The target was the ribosomal silencing factor RsfS from a Bacillota bacterium: MENSAQRGAKVAARAADWRKAEDVLILKMPEIMADTEYFVICSAPTDVQVRAIVNSITGAMADEGFEILRHEGRGTTNWVLLDYGNVVVHVFLEEDRRYYDLERLWADAERIAWA

The starting design was a minibinder of 63 residues: MKYDSESSFMLEMAAKLVKYFKEKKNDEAIKENIEKLLEGVMKEYEDSEEIVEEGEALLEELR

Predicted complex (target, then binder):
């Protein structure tokens, strides 16, 4: 059964996809990440697109009643992090996604279907 | 004083990854990625002595 955290991750992923985010992924986080159950990771080729995707995600999550706890990367578009507690959303400029390679750090994490 | 209860998930994640790396000690490529993460966080929060000092301590612990 889908819990609230997984539902929130799917809301974020669908909002990102609606605004044409690239390579949208949901990862089920391992126990080392404690209270964080899911990462949502996506990217875009330009800073304008990153900002549009972030706005789409924050709007959709708020509409669904998810409270944002932290918004990191303020004033930059290279790596924006939206912390909703059990769900953490990462929106990267495409170049910086390859540089940080969070997917490699969490290569063993289960990928969750969201479409 | 400029602190306001603000914290960095990126730094918290990096600290957990450093701990995991030390316990398993099995992949130099993961070490490199953790270093990149820490350096990125320290650059993003360069105006915070607390975050920069913690980041530097974590880098030293990792190396």
């Amino acid at each position: 059964m889908e819990n609230s955290a997984q539902r929130g991750a799917k809301v974020a992923a669908r909002a990102a996809d609606w605004r044409k985010a690239e390579d949208v992924l949901i990862l089920k986080m391992p126990e080392i990440m404690a209270d964080t159950e899911y990462f949502v990771i996506c990217s875009a080729p330009t800073d304008v697109q990153v900002r549009a995707i972030v706005n789409s995600i924050t709007g959709a999550m708020a509409d669904e009643g998810f409270e944002i706890l932290r918004h990191e990367g303020r004033g930059t578009t290279n790596w924006v992090l939206l912390d909703y507690g059990n769900v953490v959303v990462h929106v990267f400029l495409e170049e910086d996604r390859r540089y940080y390679d969070l997917e490699r750090l969490w290569a063993d994490a289960e990928r969750i279907a969201w479409a | 004083m400029k602190y306001d209860s603000e914290s960095s998930f990126m730094l918290e994640m990096a600290a957990k990854l450093v701990k995991y790396f030390k316990e398993k000690k099995n992949d130099e490529a993961i070490k490199e990625n953790i270093e990149k993460l820490l350096e990125g966080v320290m650059k993003e929060y360069e105006d915070s002595e607390e975050i920069v000092e913690e980041g530097e301590a974590l880098l030293e612990e990792l190396r």

The site on RsfS spanned strands, helices and loops. The strands supplied nonpolar F39, W79, L81 and V88, alongside charged R70, E72 and D83. Nearby lay I32 and M33, and a stretch running from Y99 through L105 and W106 to D108. The binder met this surface with its first two helices and the loop preceding them. All structures and effects on binding described here came from a prediction model, not from laboratory tests.

The first step made the change E12→G, which, per the model, probably left recognition of the target intact. E12, in the binder's first helix, had formed a salt bridge with target R70. Glycine made no steady contact, and binder S7 also lost its hydrogen bond to R70. These polar links therefore appeared dispensable, at least with glycine in place. The starting sequence remained the working design.

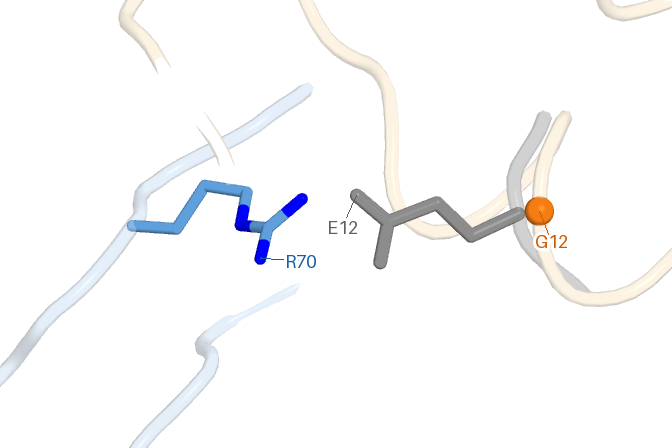
E12→G beside target R70, with the old side chain in gray, the new one in orange and target residues in blue. Throughout, dashed lines are the polar contacts of just the one model drawn; some don't hold up in repeat predictions, and the text doesn't count them.

With N33→P, in the binder's second helix, predicted binding stayed about where it was. The asparagine had hydrogen-bonded to the backbone of target Y100 and D101 and rested against L105. Proline cannot donate hydrogen bonds, but its ring lay against target R104 and L105, and this packing may have offset the loss. The change was not kept.

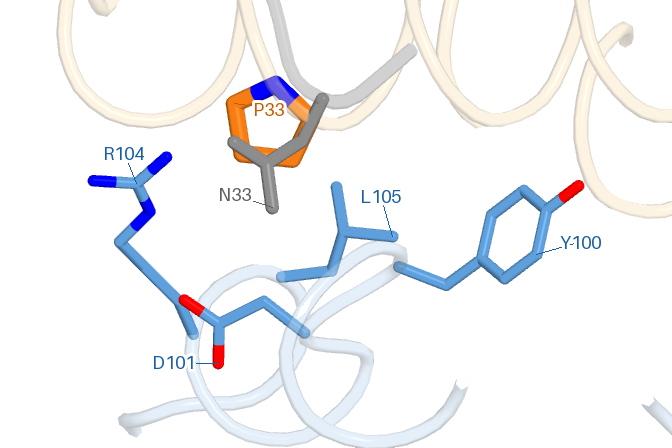
N33→P with target Y100, D101, R104 and L105.

The I34→F variant, built from the working design, was predicted to be a far weaker binder. I34, in the second helix, had only grazed target L105, yet with phenylalanine the model could no longer place the binder with confidence. So faint a contact did not explain the loss. Isoleucine may instead have suited the packing between the binder's own helices, and it was retained.

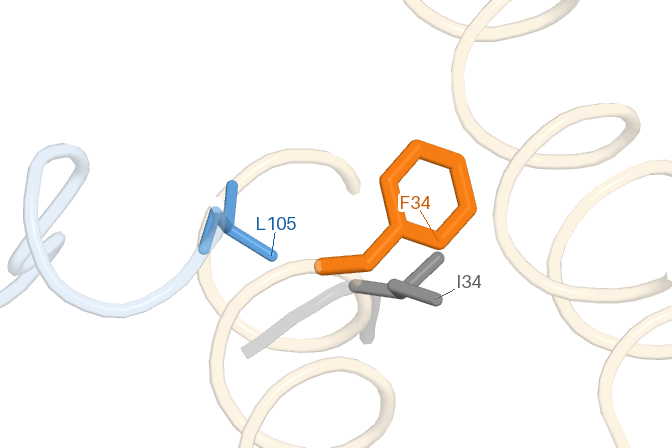
I34→F near target L105.

Relative to the working design, S8→R seemed in the model to strongly disfavor complex formation. S8, in the loop before the binder's first helix, had hydrogen-bonded to target E72. Arginine might in principle pair with that glutamate, but no reliable binding arrangement emerged. The position possibly required a short side chain to make its bond, and serine stayed.

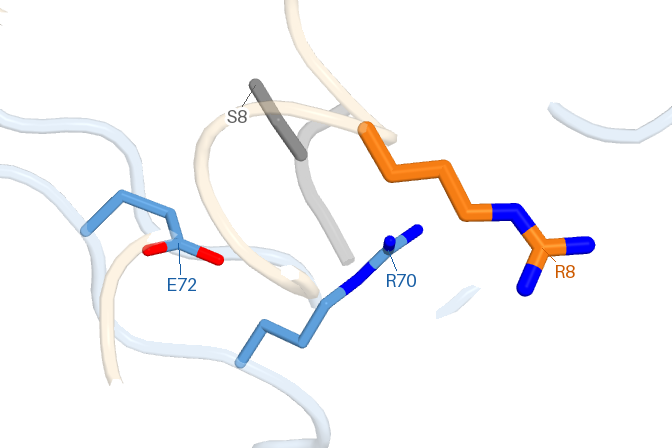
S8→R with target R70 and E72.

Introducing E12→Q was predicted to lower binding. Glutamine has nearly the shape of glutamate but lacks the charge for a salt bridge with target R70, and the model was unsure how this variant docked. Since glycine had given up the same bridge without penalty, lost charge alone could not account for the result, and the contacts offered no other explanation. E12 was retained.

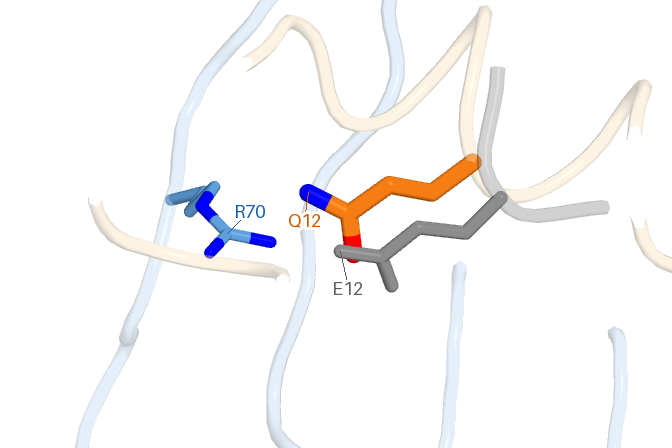
E12→Q beside target R70.

Per the model, S8→Y probably impaired recognition of the target severely. Tyrosine kept a hydroxyl group, but held it at the far end of a large ring, and the binder's placement became uncertain. Arginine and tyrosine differ in chemistry but share bulk, which suggested that the hydrogen bond from S8 to target E72 was made in a confined space. The change was discarded.

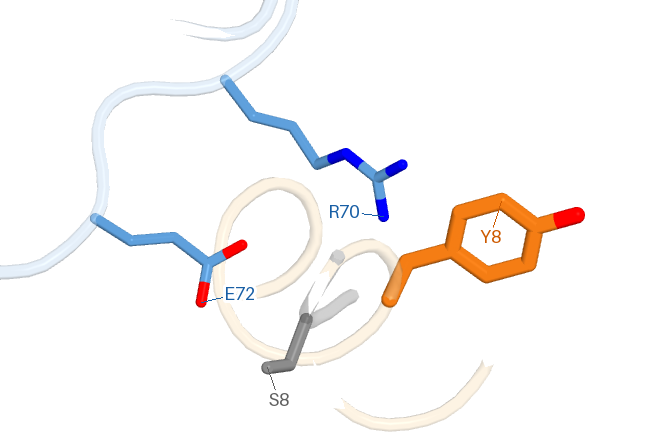
S8→Y, with the variant laid onto the earlier design's pose, beside target R70 and E72.

With E44→I, computed binding went up. E44, in the binder's second helix, had brushed target G73 and T76, whereas isoleucine lightly touched G73 and W79. Binder V41 also came to rest against target W79, although binder F9 lost contact with R70. A nonpolar side chain plausibly suited the surroundings of the tryptophan better than a charged one, though its direct contacts were slight. This variant became the working design.

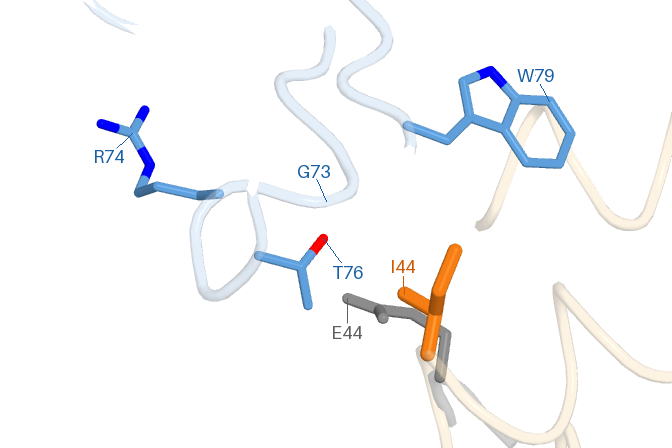
E44→I with target G73, R74, T76 and W79.

The M13→I variant of the new working design was modelled as a much weaker binder. From the first helix, M13 had reached target M33, F39, W79 and W106, while isoleucine reached only M33. Binder F9 shifted as well, leaving target M33 and T36 for R70 and D83. Methionine is long and flexible, and the shorter, branched isoleucine apparently could not fill the same hydrophobic pocket. M13 stayed.

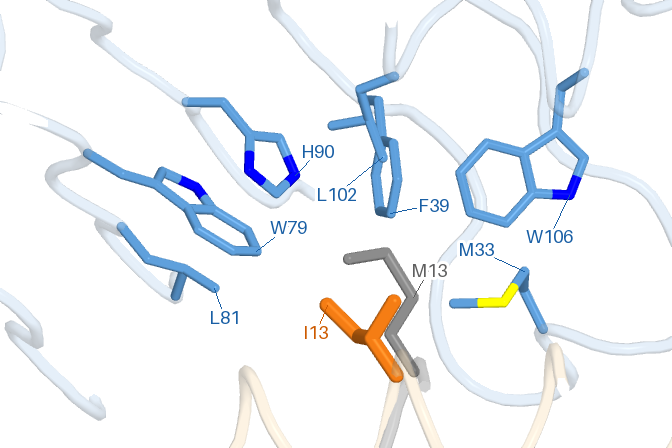
M13→I among target M33, F39, W79, L81, H90, L102 and W106.

Relative to the working design, K16→F seemed to leave predicted complex formation unaffected. K16, in the first helix, had lain against target M33, and phenylalanine extended that contact to I32 and W106. Binder I44 settled against target W79, but binder F9 lost its contact with M33. The gains and the loss may have cancelled, so a larger footprint brought no advantage. Lysine was kept.

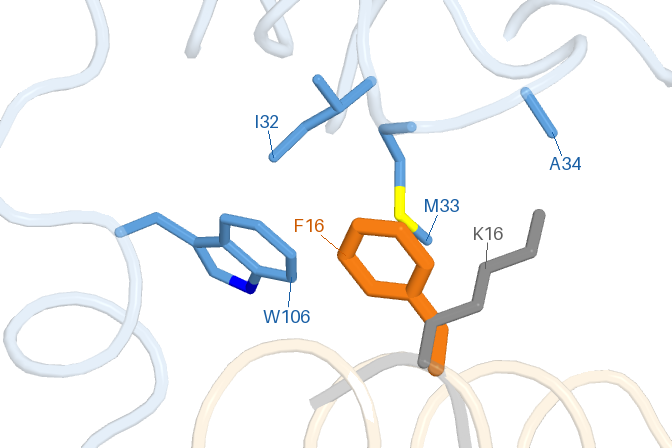
K16→F with target I32, M33, A34 and W106.

Introducing N33→Q was predicted to raise binding. In the working design, the asparagine had hydrogen-bonded to the backbone of target Y100 and touched L105. Glutamine bonded to the backbone of both Y99 and Y100 and lay against D101 and L105. Binder L37 gained contact with target Y100, while binder V41 drew away from W79. The extra methylene group probably brought the amide within better reach of the target backbone. Q33 joined I44 in the working design.

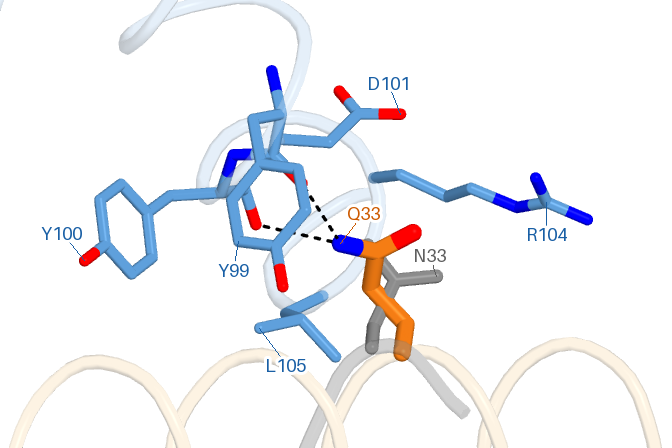
N33→Q with target Y99, Y100, D101, R104 and L105.

Per the model, K36→E probably impaired recognition. K36, in the second helix, had rested against target Y99, which glutamate scarcely reached. Binder Q33 lost its bond to the Y99 backbone and its contact with D101, and binder K16 lost a bond to the backbone of target I32. The long, positively charged lysine was likely the better partner for an aromatic ring, and it was retained.

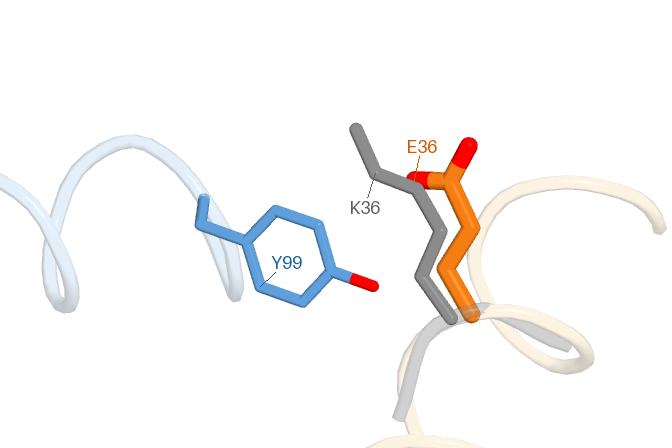
K36→E beside target Y99.

With S7→D, predicted binding held roughly steady. S7, in the binder's opening loop, had hydrogen-bonded to target R70, and aspartate lay against the same arginine and formed a salt bridge. Charge pairs at a protein surface compete with water and often add little, which may explain the even exchange. The working design kept serine.

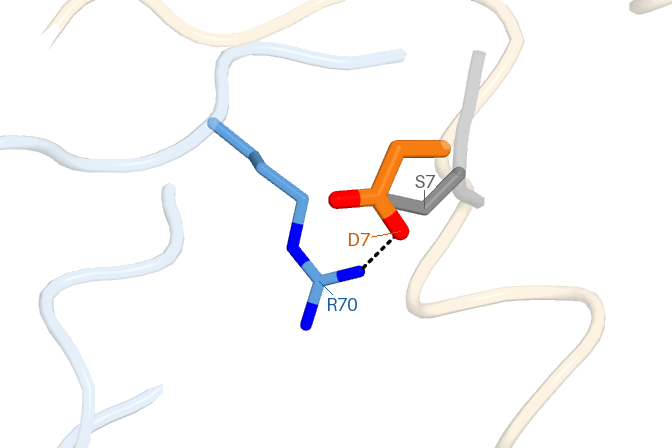
S7→D beside target R70.

The I30→A variant was computed to be weaker than the working design. I30, in the second helix, had only skimmed target R104 and L105, and alanine kept a faint contact with L105. Elsewhere, binder K16 parted from target I32 and binder L37 from Y100, although V41 regained W79. The isoleucine may have helped to position the helices, thereby supporting contacts made by other residues. It stayed.

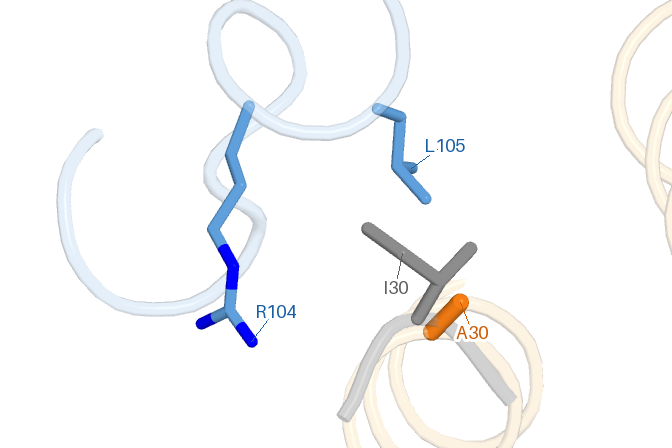
I30→A near target R104 and L105.

Relative to the working design, L37→Q seemed in the model to disfavor complex formation. From the second helix, L37 had contacted target W79 and Y100, whereas glutamine kept only W79. Binder Q33 also lost contact with target D101, and binder K16 its bond to the I32 backbone. A polar amide was presumably a poorer fit than leucine against these aromatic side chains, and the change was dropped.

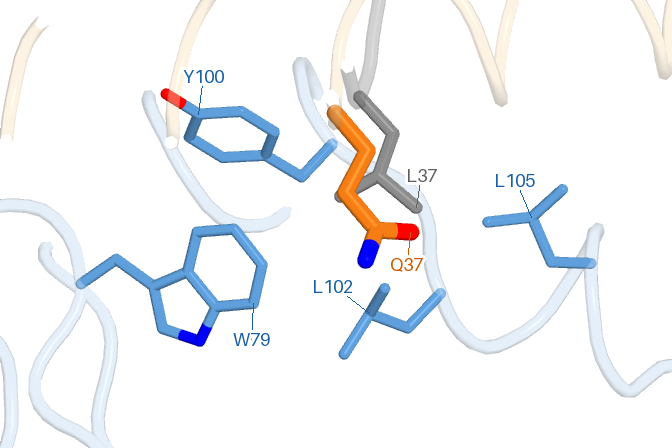
L37→Q with target W79, Y100, L102 and L105.

Introducing F9→H was predicted to lower binding. F9, in the first helix, had nestled among target M33, T36, F39, L81 and V88, with its backbone hydrogen-bonded to E72. Histidine preserved much of this and formed a hydrogen bond to T36, but no longer touched M33. The new bond apparently did not compensate for a smaller, more polar ring in a largely nonpolar pocket. Phenylalanine was retained.

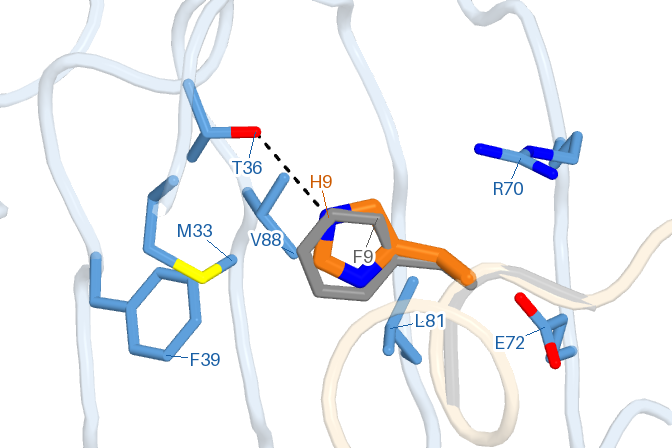
F9→H among target M33, T36, F39, R70, E72, L81 and V88.

Per the model, F9→Q probably impaired recognition too. Glutamine kept the backbone bond to target E72 and the contacts with L81 and V88, and it hydrogen-bonded to D83. However, it gave up M33, T36 and F39, and binder M13 lost target W106. Both polar replacements had thus found a hydrogen-bond partner while surrendering packing, which suggested that filling this pocket mattered more. F9 stayed.

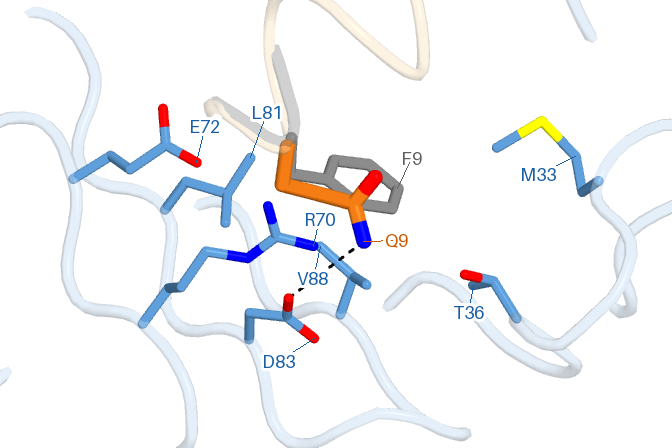
F9→Q among target M33, T36, R70, E72, L81, D83 and V88.

With I34→E, modelled binding went down. Glutamate grazed target L105 just as isoleucine had, and the only contact lost was between binder L37 and target Y100. Both a charged residue and a bulky aromatic one had now fared worse here. That was consistent with I34 helping to hold the binder's helices in place, although the interface contacts could not establish it. Isoleucine was kept.

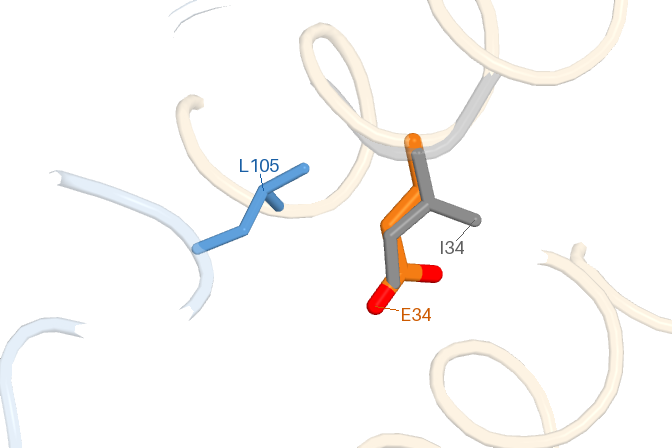
I34→E near target L105.

The Y20→K variant was predicted to be a stronger binder than the working design. Y20, in the first helix, had leaned on target I32 and hydrogen-bonded to D108. Lysine gave up I32 but formed a salt bridge with D108, and binder Y45 gained packing against target E72. A flexible, positively charged side chain probably complemented this acidic edge of the site better than tyrosine did. K20 joined Q33 and I44 in the working design.

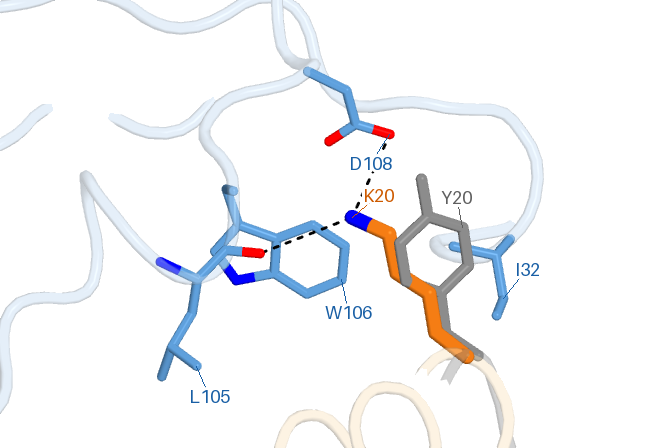
Y20→K with target I32, L105, W106 and D108.

Relative to that design, Q33→D seemed to disfavor the modelled complex. Aspartate formed a salt bridge with target R104 and still touched L105, but lost glutamine's hydrogen bonds to the backbone of Y99 and Y100 and its contact with D101. A carboxylate cannot donate hydrogen bonds to backbone carbonyls, and the new charge pair apparently did not make up for the losses. Glutamine was retained.

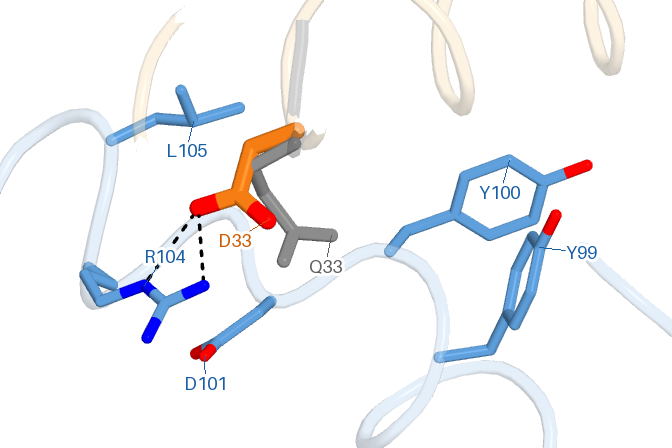
Q33→D with target Y99, Y100, D101, R104 and L105.

The best design overall carried E44→I, N33→Q and Y20→K. It was predicted to bind far better than the starting design, with a confidently modelled interface, and had this sequence: MKYDSESSFMLEMAAKLVKKFKEKKNDEAIKEQIEKLLEGVMKIYEDSEEIVEEGEALLEELR

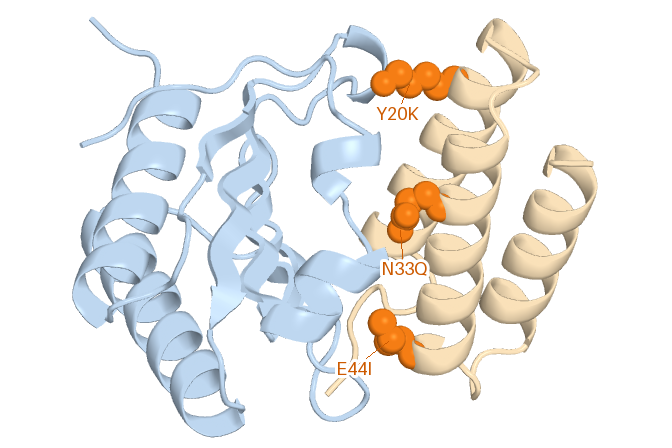
The whole final complex, with the target in pale blue, the binder in pale orange and the side chains that differ from the start as orange spheres.

Taken together, the predictions favored a nonpolar center. Binder position 9 called for a large hydrophobic ring against target M33, F39, L81 and V88, position 13 for a long, flexible methionine reaching F39, W79 and W106, and position 37 for leucine against W79 and Y100. Binder M10, L17 and V41 added to this surface but were never varied. Near target W79, isoleucine was preferred to glutamate at binder position 44.

Around that center, the predictions favored polar side chains of suitable length. These were a small serine at binder position 8 for target E72, glutamine at 33 for the backbone of Y99 and Y100, lysine at 36 against Y99, and lysine at 20 for D108. Binder positions 7 and 16 tolerated the replacements tried, while position 12 accepted glycine but not glutamine.

The predictions argued against bulk at binder position 8, a shorter, branched side chain at 13, polar residues at 9 or 37, and acidic residues at 33 or 36. They also favored keeping binder I30 and I34, despite their modest contact with the target. A new hydrogen bond or salt bridge was not in itself enough to improve predicted binding, particularly when it displaced central packing or bonds to the target backbone.